Designing a minibinder for Csm2

The target is the CRISPR system Cms protein Csm2 from Deinococci.

Target sequence: MKEYFQDAAKGLLKPHLFDEEAQRDAKKLLSAQVTRVQVRRYFGEVRALQARFHSEKSRSGAEAFARIQPYLGLLKAKAHYGRRNNSKTNDMVTFSEFMNQCIDGVHDDKGFEAMVKYLEAVVAYFMPEAKEGR

Starting binder: MSEFARALEEGDDFGAMAALADLAFEAAENISDEEIEAFLAVLRRIELSGRISEESMQELREIFRDEPRAQEVLEEAFEVYRERNQ

In silico complex, binder last:
């Protein structure tokens, strides 16, 4: 499970979340040969979920996270089944495990926003060195 | 032909489940939280059993009964499924 907060009750993020930790995860994805196409597709869907969350927050306020929580399950499923050739290659296992750890660390609104920011940081370190893929 | 129906026609079970996850994500605003959980349970059952059963196809139809785009995809896929399992 990914930890985002030094102090979750205060919403205090870990001090090196967006540099050292994000670089470490980006290197894991690079080493596993995860491609730009794979990450770009999935991140677009995370951004779509973030947009739904912000819309739900305008309507439902305190219930907004509960309304998107099942969609987090769908995101994990998309990572798990998104491989080609019906095999569990190292890149898809690594990417699925990374996404599972990130999503499993999300328990509320602050956690969801932290995860999106963390993913943005990981992508920023990942994209310049990654293969395009197909 | 939808990606789901194509995967079924080709016998690509993981491709079929990937297409189903995409379909569910697109339809999720029009189905209940309970239906999303039921959908995830269907995917888990398919993965554990290693096949897509007629029971699973019927459960998917029921889950998406109030979502017209998903209904259209599932009805097309149901025809492909039956042709392959004759």

All structures and binding outcomes here are computed predictions, not measurements.

1. Design D12->N/F25->Q/A28->Y/L43->I — predicted effect: unfavorable for binding. In the starting binder, F25 on helix 2 lies against target E45, Y71, L74, L75 and K78, while A28 meets target Y71 and L43 meets target Y81. The variant has no reliable pose. Putting polar glutamine on that largely hydrophobic patch is a plausible cause, though the edits cannot be separated.

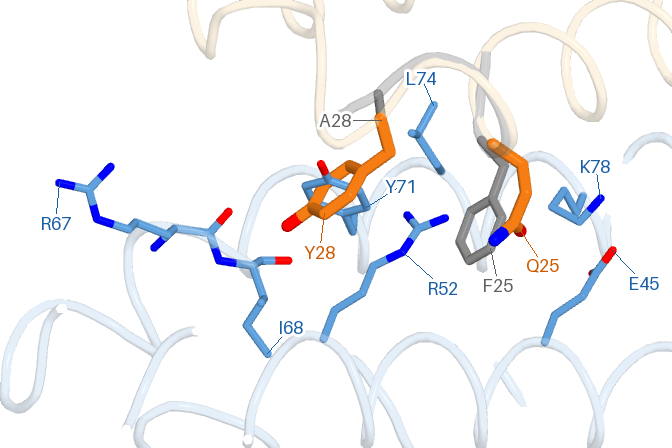
F25->Q and A28->Y overlaid on the earlier pose near target Y71, L74 and K78, with old side chains gray, new ones orange and target residues blue. Each close-up shows one of several predicted models, with close polar atoms joined by dashes; the discussion ignores those that don't recur across predictions.

2. With F14->A/A24->G/A70->V/Y81->F applied to the binder, predicted binding is about maintained. F14 rested against target Y81 and R83, whereas alanine only grazes that tyrosine. G24 gives up a faint contact with target L74, and binder positions 70 and 81 make no steady contact. The ring at 14 thus seems dispensable. The starting binder remains the running best.

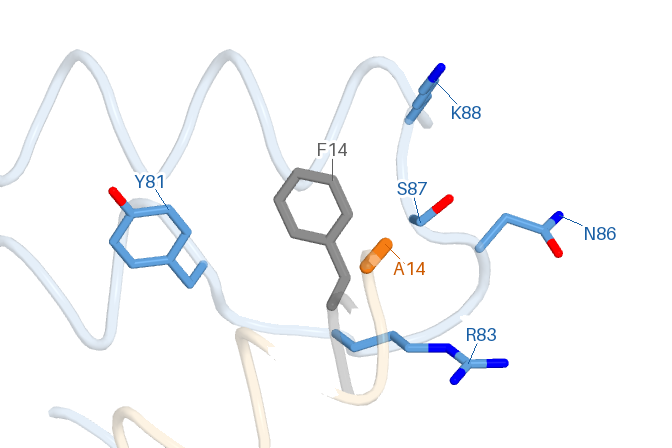
F14->A beside target Y81 and R83.

3. The F14->W/E47->Y variant's modelled engagement with the target fades. Binder E47, on helix 3, hydrogen-bonds to target H80 and Y81 in the running best, but the variant cannot be placed with confidence. Tyrosine may fail to replace those bonds, or tryptophan may be too bulky at 14.

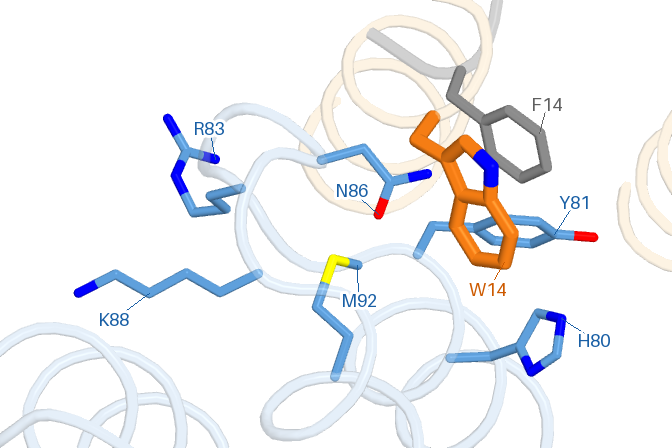
F14->W near target H80, Y81 and R83.

4. Design D22->Y/E47->R — predicted effect: unfavorable for binding. Binder D22 forms a salt bridge with target K78, despite lying near the like-charged target E45. Tyrosine cannot make that bridge, and arginine reverses the charge facing target H80 and Y81. No dependable pose emerges, which suggests that at least one of these acids matters.

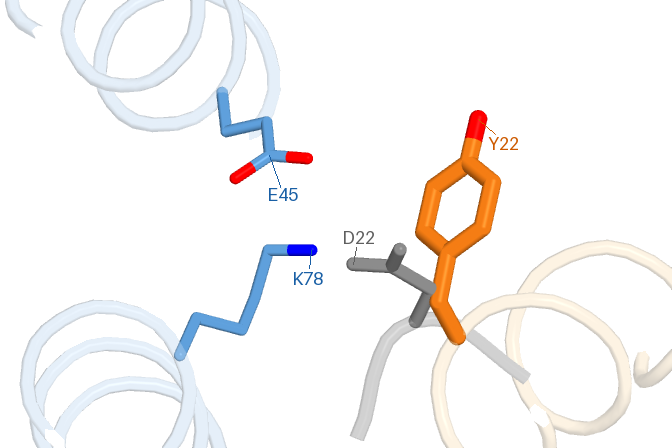
D22->Y overlaid on the earlier pose beside target E45 and K78.

5. With F25->H/L43->R applied, binding is predicted to be reduced. Histidine offers a smaller, more polar ring to target L74 and L75, and arginine puts a charge where leucine met target Y81. The pose is uncertain, but both edits plausibly cost hydrophobic packing.

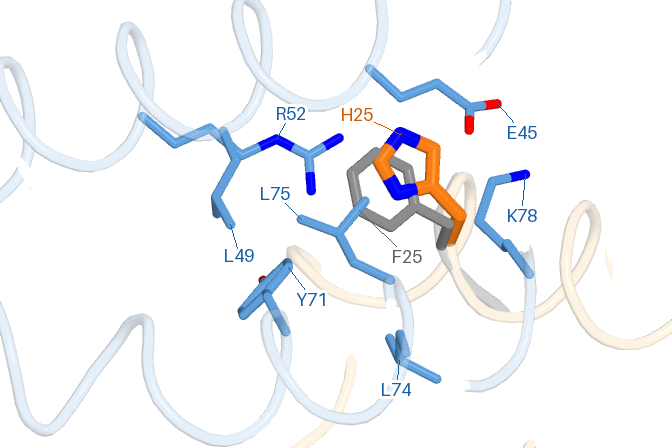
F25->H overlaid on the earlier pose among target Y71, L74, L75 and K78.

6. The A27->V/D33->P variant's modelled engagement intensifies, and it becomes the running best. Binder position 27 has no steady contact before or after. P33 only brushes target P70, which D33 leaned on, and binder F14 shifts from target R83 to M92. These contacts do not explain the gain. Proline often suits the first turn of a helix, so it may steady the start of helix 3.

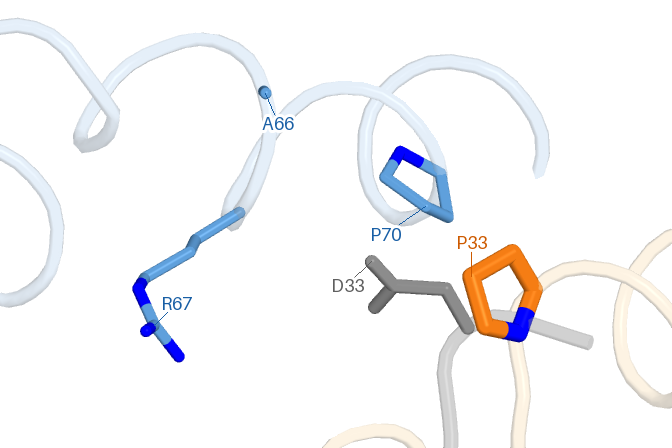
D33->P near target R67 and P70.

7. Design G15->D/M17->I/D22->K/L43->V — predicted effect: strongly unfavorable for binding. Binder D22 now bridges to both target R41 and K78, so lysine there would face charges of its own sign. M17 and L43, both against target Y81, become β-branched residues, which suit helices less well, and G15, faintly touching target R83, gains a charge. With no trustworthy pose, repulsion at 22 is only one candidate cause.

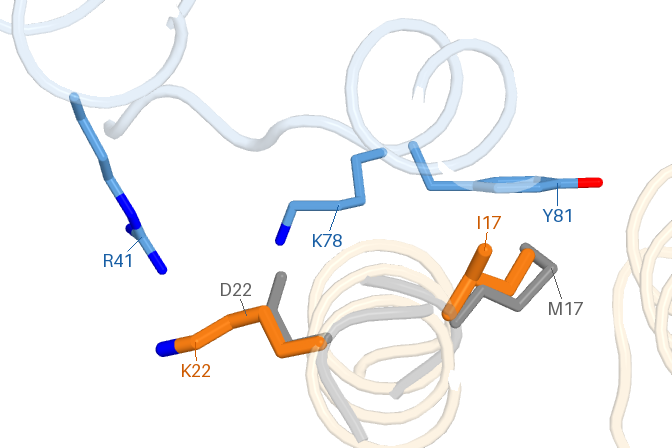
D22->K and M17->I overlaid on the earlier pose near target R41, K78 and Y81.

8. With F14->E/A28->R/I36->V/E72->A applied, predicted binding is enhanced, giving a new running best. Binder R28 keeps alanine's contact with target Y71 and adds a salt bridge to target E45. V36 retains target P70 and L74 and also meets Y71, as do binder P33 and the backbone of I31. E14 leaves target Y81 and M92 to skim R84 and N85, while A72 makes no steady contact. A closer fit around target Y71 may explain the gain, though no single edit can be credited.

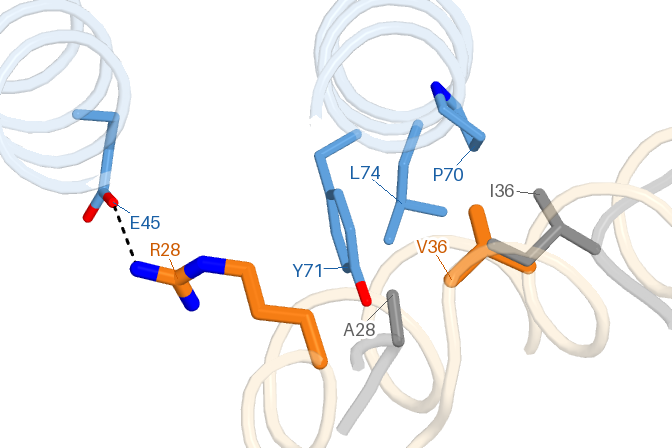
I36->V and A28->R with target E45, P70, Y71 and L74.

9. The F25->W/P68->E variant's modelled engagement intensifies, and both edits join the running best. Tryptophan meets the same target residues as phenylalanine, E45, L74, L75 and K78, and its larger ring may cover them more fully. Binder A21 regains contact with target K78, while R28 loses its salt bridge, which therefore seems inessential. Position 68 has no steady target contact, but replacing its proline could help helix 5.

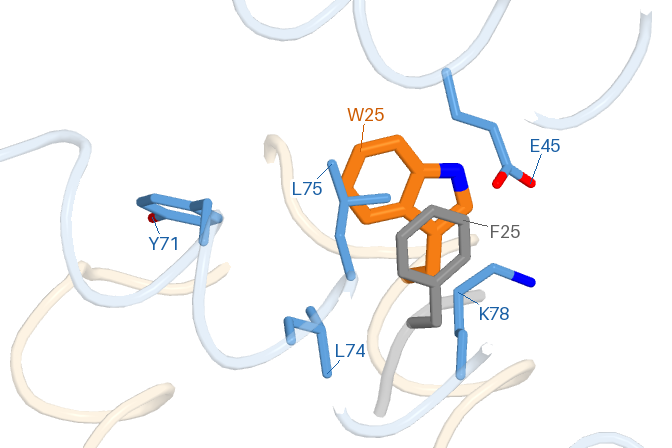
F25->W against target E45, L74, L75 and K78.

10. Design G15->L/M17->F/S32->I/L40->S — predicted effect: strongly unfavorable for binding. Binder L40 covers target G73 and L74, a job that small, polar serine is unlikely to do. The other edits add bulk, including at 17 beside target Y81 and at loop position 32 near target Y71. No reliable pose remains to distinguish lost packing from crowding.

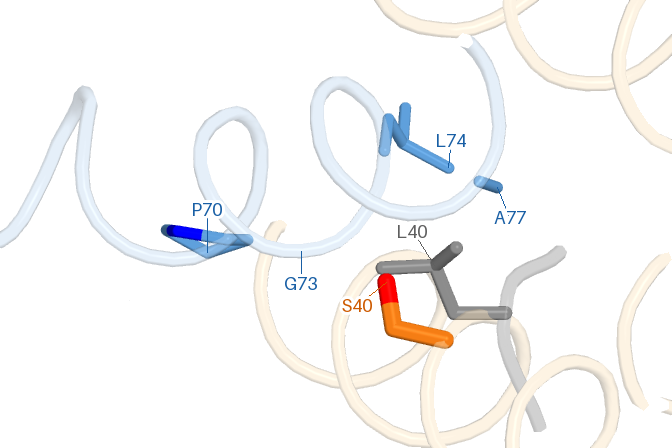
L40->S near target P70, G73, L74 and A77.

11. With P33->D/L40->H applied, predicted binding is greatly reduced. Binder P33 nestled against target R67, P70 and Y71; aspartate instead makes a salt bridge to target R52 and a hydrogen bond to Y71. H40 still meets target G73 and L74 and bonds to the backbone of P70, but binder L43 loses target Y81. New polar bonds apparently do not repay the loss of nonpolar packing, perhaps because polar groups must shed water to form them.

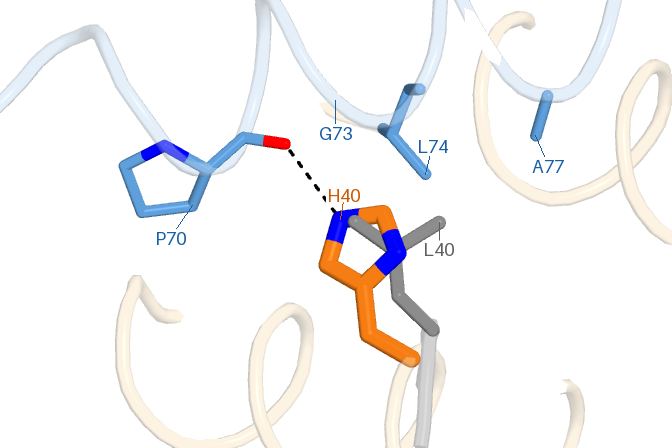
L40->H with target P70, G73 and L74.

12. The E29->S/L43->E variant's modelled engagement fades sharply, leaving no dependable pose. Binder E29 only grazed target R52, whereas L43 lay against target Y81. Placing a carboxylate at that hydrophobic contact is the likelier problem, although it is not tested alone.

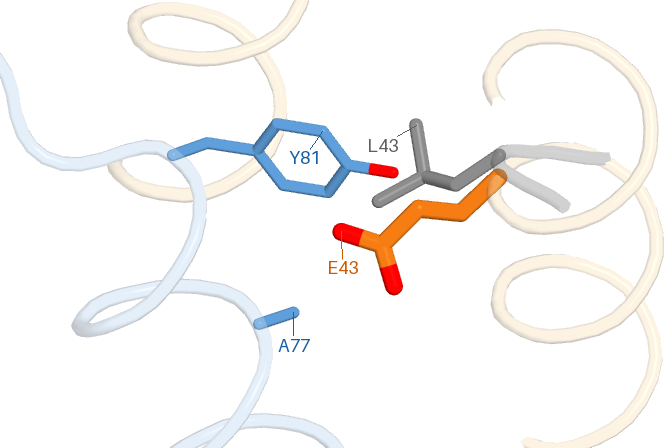
L43->E overlaid on the earlier pose near target A77 and Y81.

13. Design W25->G/R28->E — predicted effect: strongly unfavorable for binding. Glycine removes the ring spanning target E45, L74, L75 and K78, and tends to loosen a helix. Glutamate replaces the arginine lying along target Y71 and could be repelled by target E45. Either might explain why the variant cannot be confidently placed.

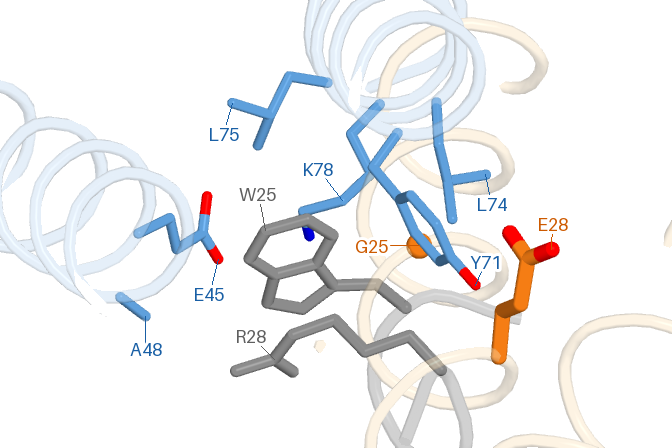
W25->G and R28->E overlaid on the earlier pose near target E45, Y71, L74 and K78.

14. With D12->Y/D22->E/F39->N/L43->M applied, predicted binding is greatly reduced and the pose is unresolved. Binder D12 has no steady contact. E22 preserves the charge that paired with target K78, and M43 remains hydrophobic, though both change shape. Asparagine at 39 removes a ring from target L74 and is a reasonable but unproven suspect.

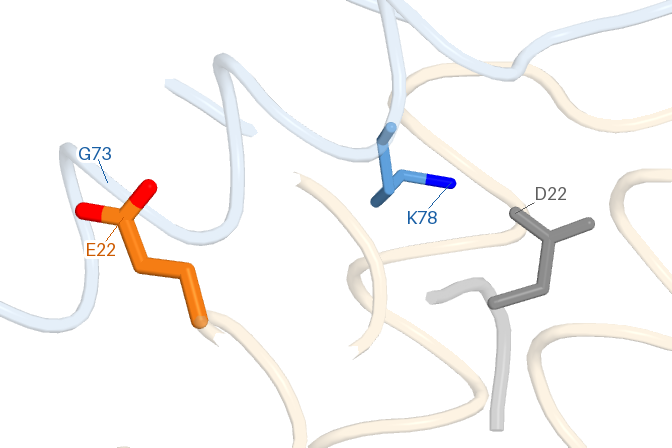
D22->E overlaid on the earlier pose near target G73 and K78.

15. The A24->V/F78->Y variant's modelled engagement intensifies, making it the running best. Binder V24 touches target L74 as alanine did, with more hydrophobic surface to offer, while binder Y78 makes no steady contact. D22 recovers its salt bridge to target R41. However, binder A21, L40 and E47 lose contacts with target A77, L74 and H80 respectively, so the contacts only partly explain the gain.

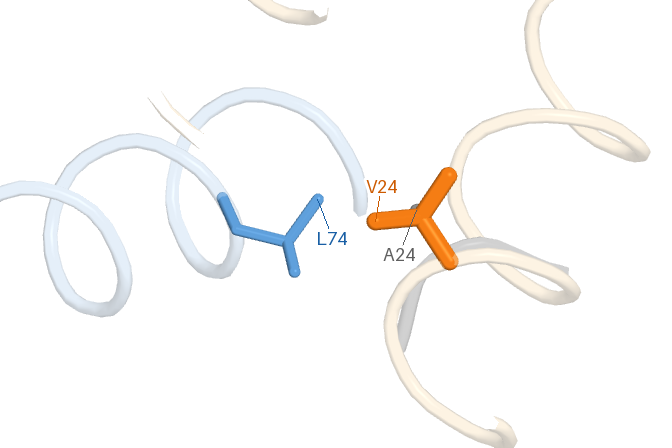
A24->V beside target L74.

16. Design W25->D/L40->Q — predicted effect: strongly unfavorable for binding. Aspartate would put a short, charged side chain against target L74 and L75 and near the acidic E45. Glutamine makes the contact with target G73 polar. No credible pose results, consistent with a need for hydrophobic side chains at one or both positions.

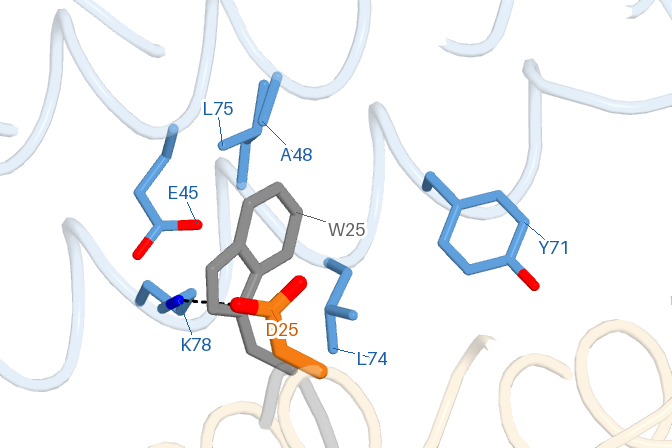
W25->D near target E45, L74, L75 and K78.

17. With W25->F/P33->D applied, predicted binding is greatly reduced, although both residues were in the starting binder. F25 reaches the same target residues as tryptophan. D33 trades proline's fit against target R67, P70 and Y71 for a salt bridge to R67. Binder A21, D22 and R28 also lose their links to target K78, R41 and R52 respectively. Design 11 shares P33->D, which suggests that proline matters, but the smaller ring may contribute.

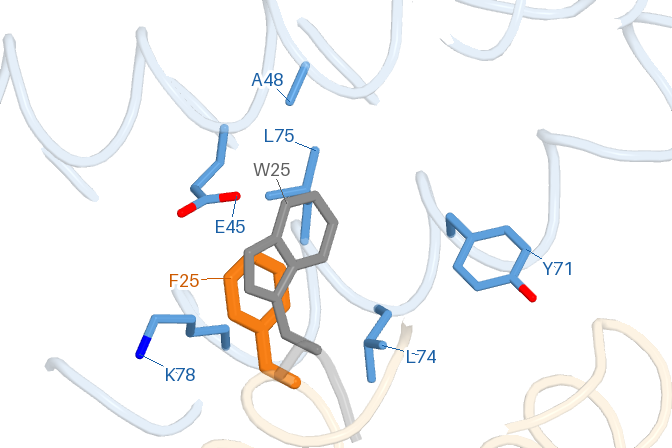
W25->F among target E45, L74, L75 and K78.

18. The A21->T/R28->A variant's modelled engagement fades. Binder T21 keeps target K78 and adds A77, and L40 regains target L74. A28 still touches target Y71 but lacks the backbone hydrogen bond that R28 made to target R52, and D22 loses target R41. The added packing seems not to offset these losses, and either edit could be responsible.

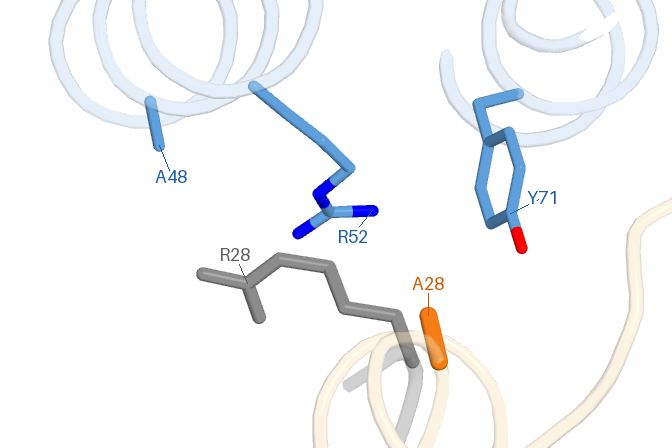
R28->A near target A48, R52 and Y71.

19. Design A18->F/V24->P/E29->T/P33->K — predicted effect: strongly unfavorable for binding. Proline at 24, opposite target L74, would interrupt the backbone hydrogen bonds within helix 2. Phenylalanine at 18 may crowd target Y81, and lysine at 33 may be repelled by target R67. E29 had only a faint contact with target R52. Without a reliable pose, these explanations remain inferences.

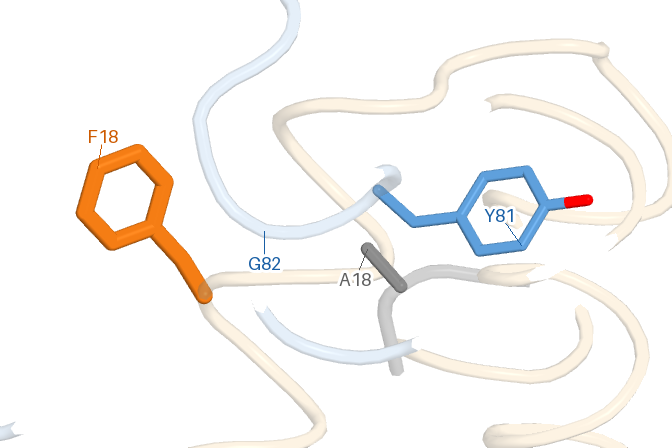
A18->F overlaid on the earlier pose beside target Y81 and G82.

The best overall is design 15, which has a confidently modelled interface and is predicted to bind far better than the start. It carries F14->E/A24->V/F25->W/A27->V/A28->R/D33->P/I36->V/P68->E/E72->A/F78->Y.

Final binder: MSEFARALEEGDDEGAMAALADLVWEVRENISPEEVEAFLAVLRRIELSGRISEESMQELREIFRDEERAQAVLEEAYEVYRERNQ

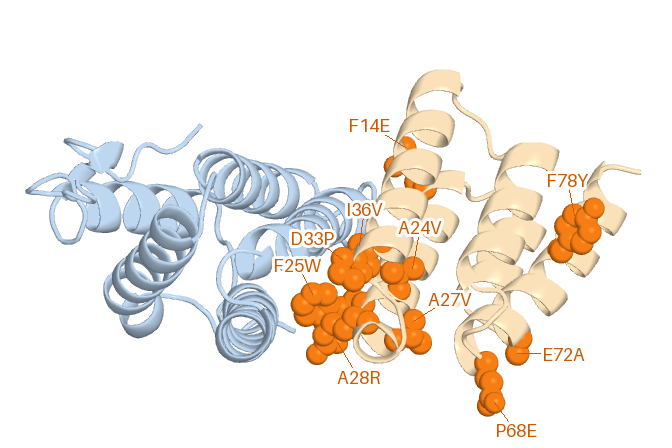
The final complex, with the target pale blue, the binder pale orange and side chains that differ from the start as orange spheres.

For this target, the predictions favor a hydrophobic center carried by binder helices 2 and 3. Position 25 takes a large aromatic, preferably tryptophan, against target L74, L75 and K78. Binder V24, V36 and F39 surround target L74, with L40 over G73. Proline at 33 and arginine at 28 fit around target Y71, while M17 and a small residue at 18 meet target Y81.

At the edges, the predictions favor acids: binder D22 pairs with target R41 and K78, E47 hydrogen-bonds to target Y81, and E14 pairs with target R84, although position 14 appears tolerant. Leucine is worth keeping at 43, since every design that replaces it fares worse.

The predictions disfavor polar or tiny residues at binder positions 25, 39 and 40, positive charge at 22, proline within helix 2, and trading P33 for a salt bridge. Because edits always come in groups, these preferences are inferred from combinations.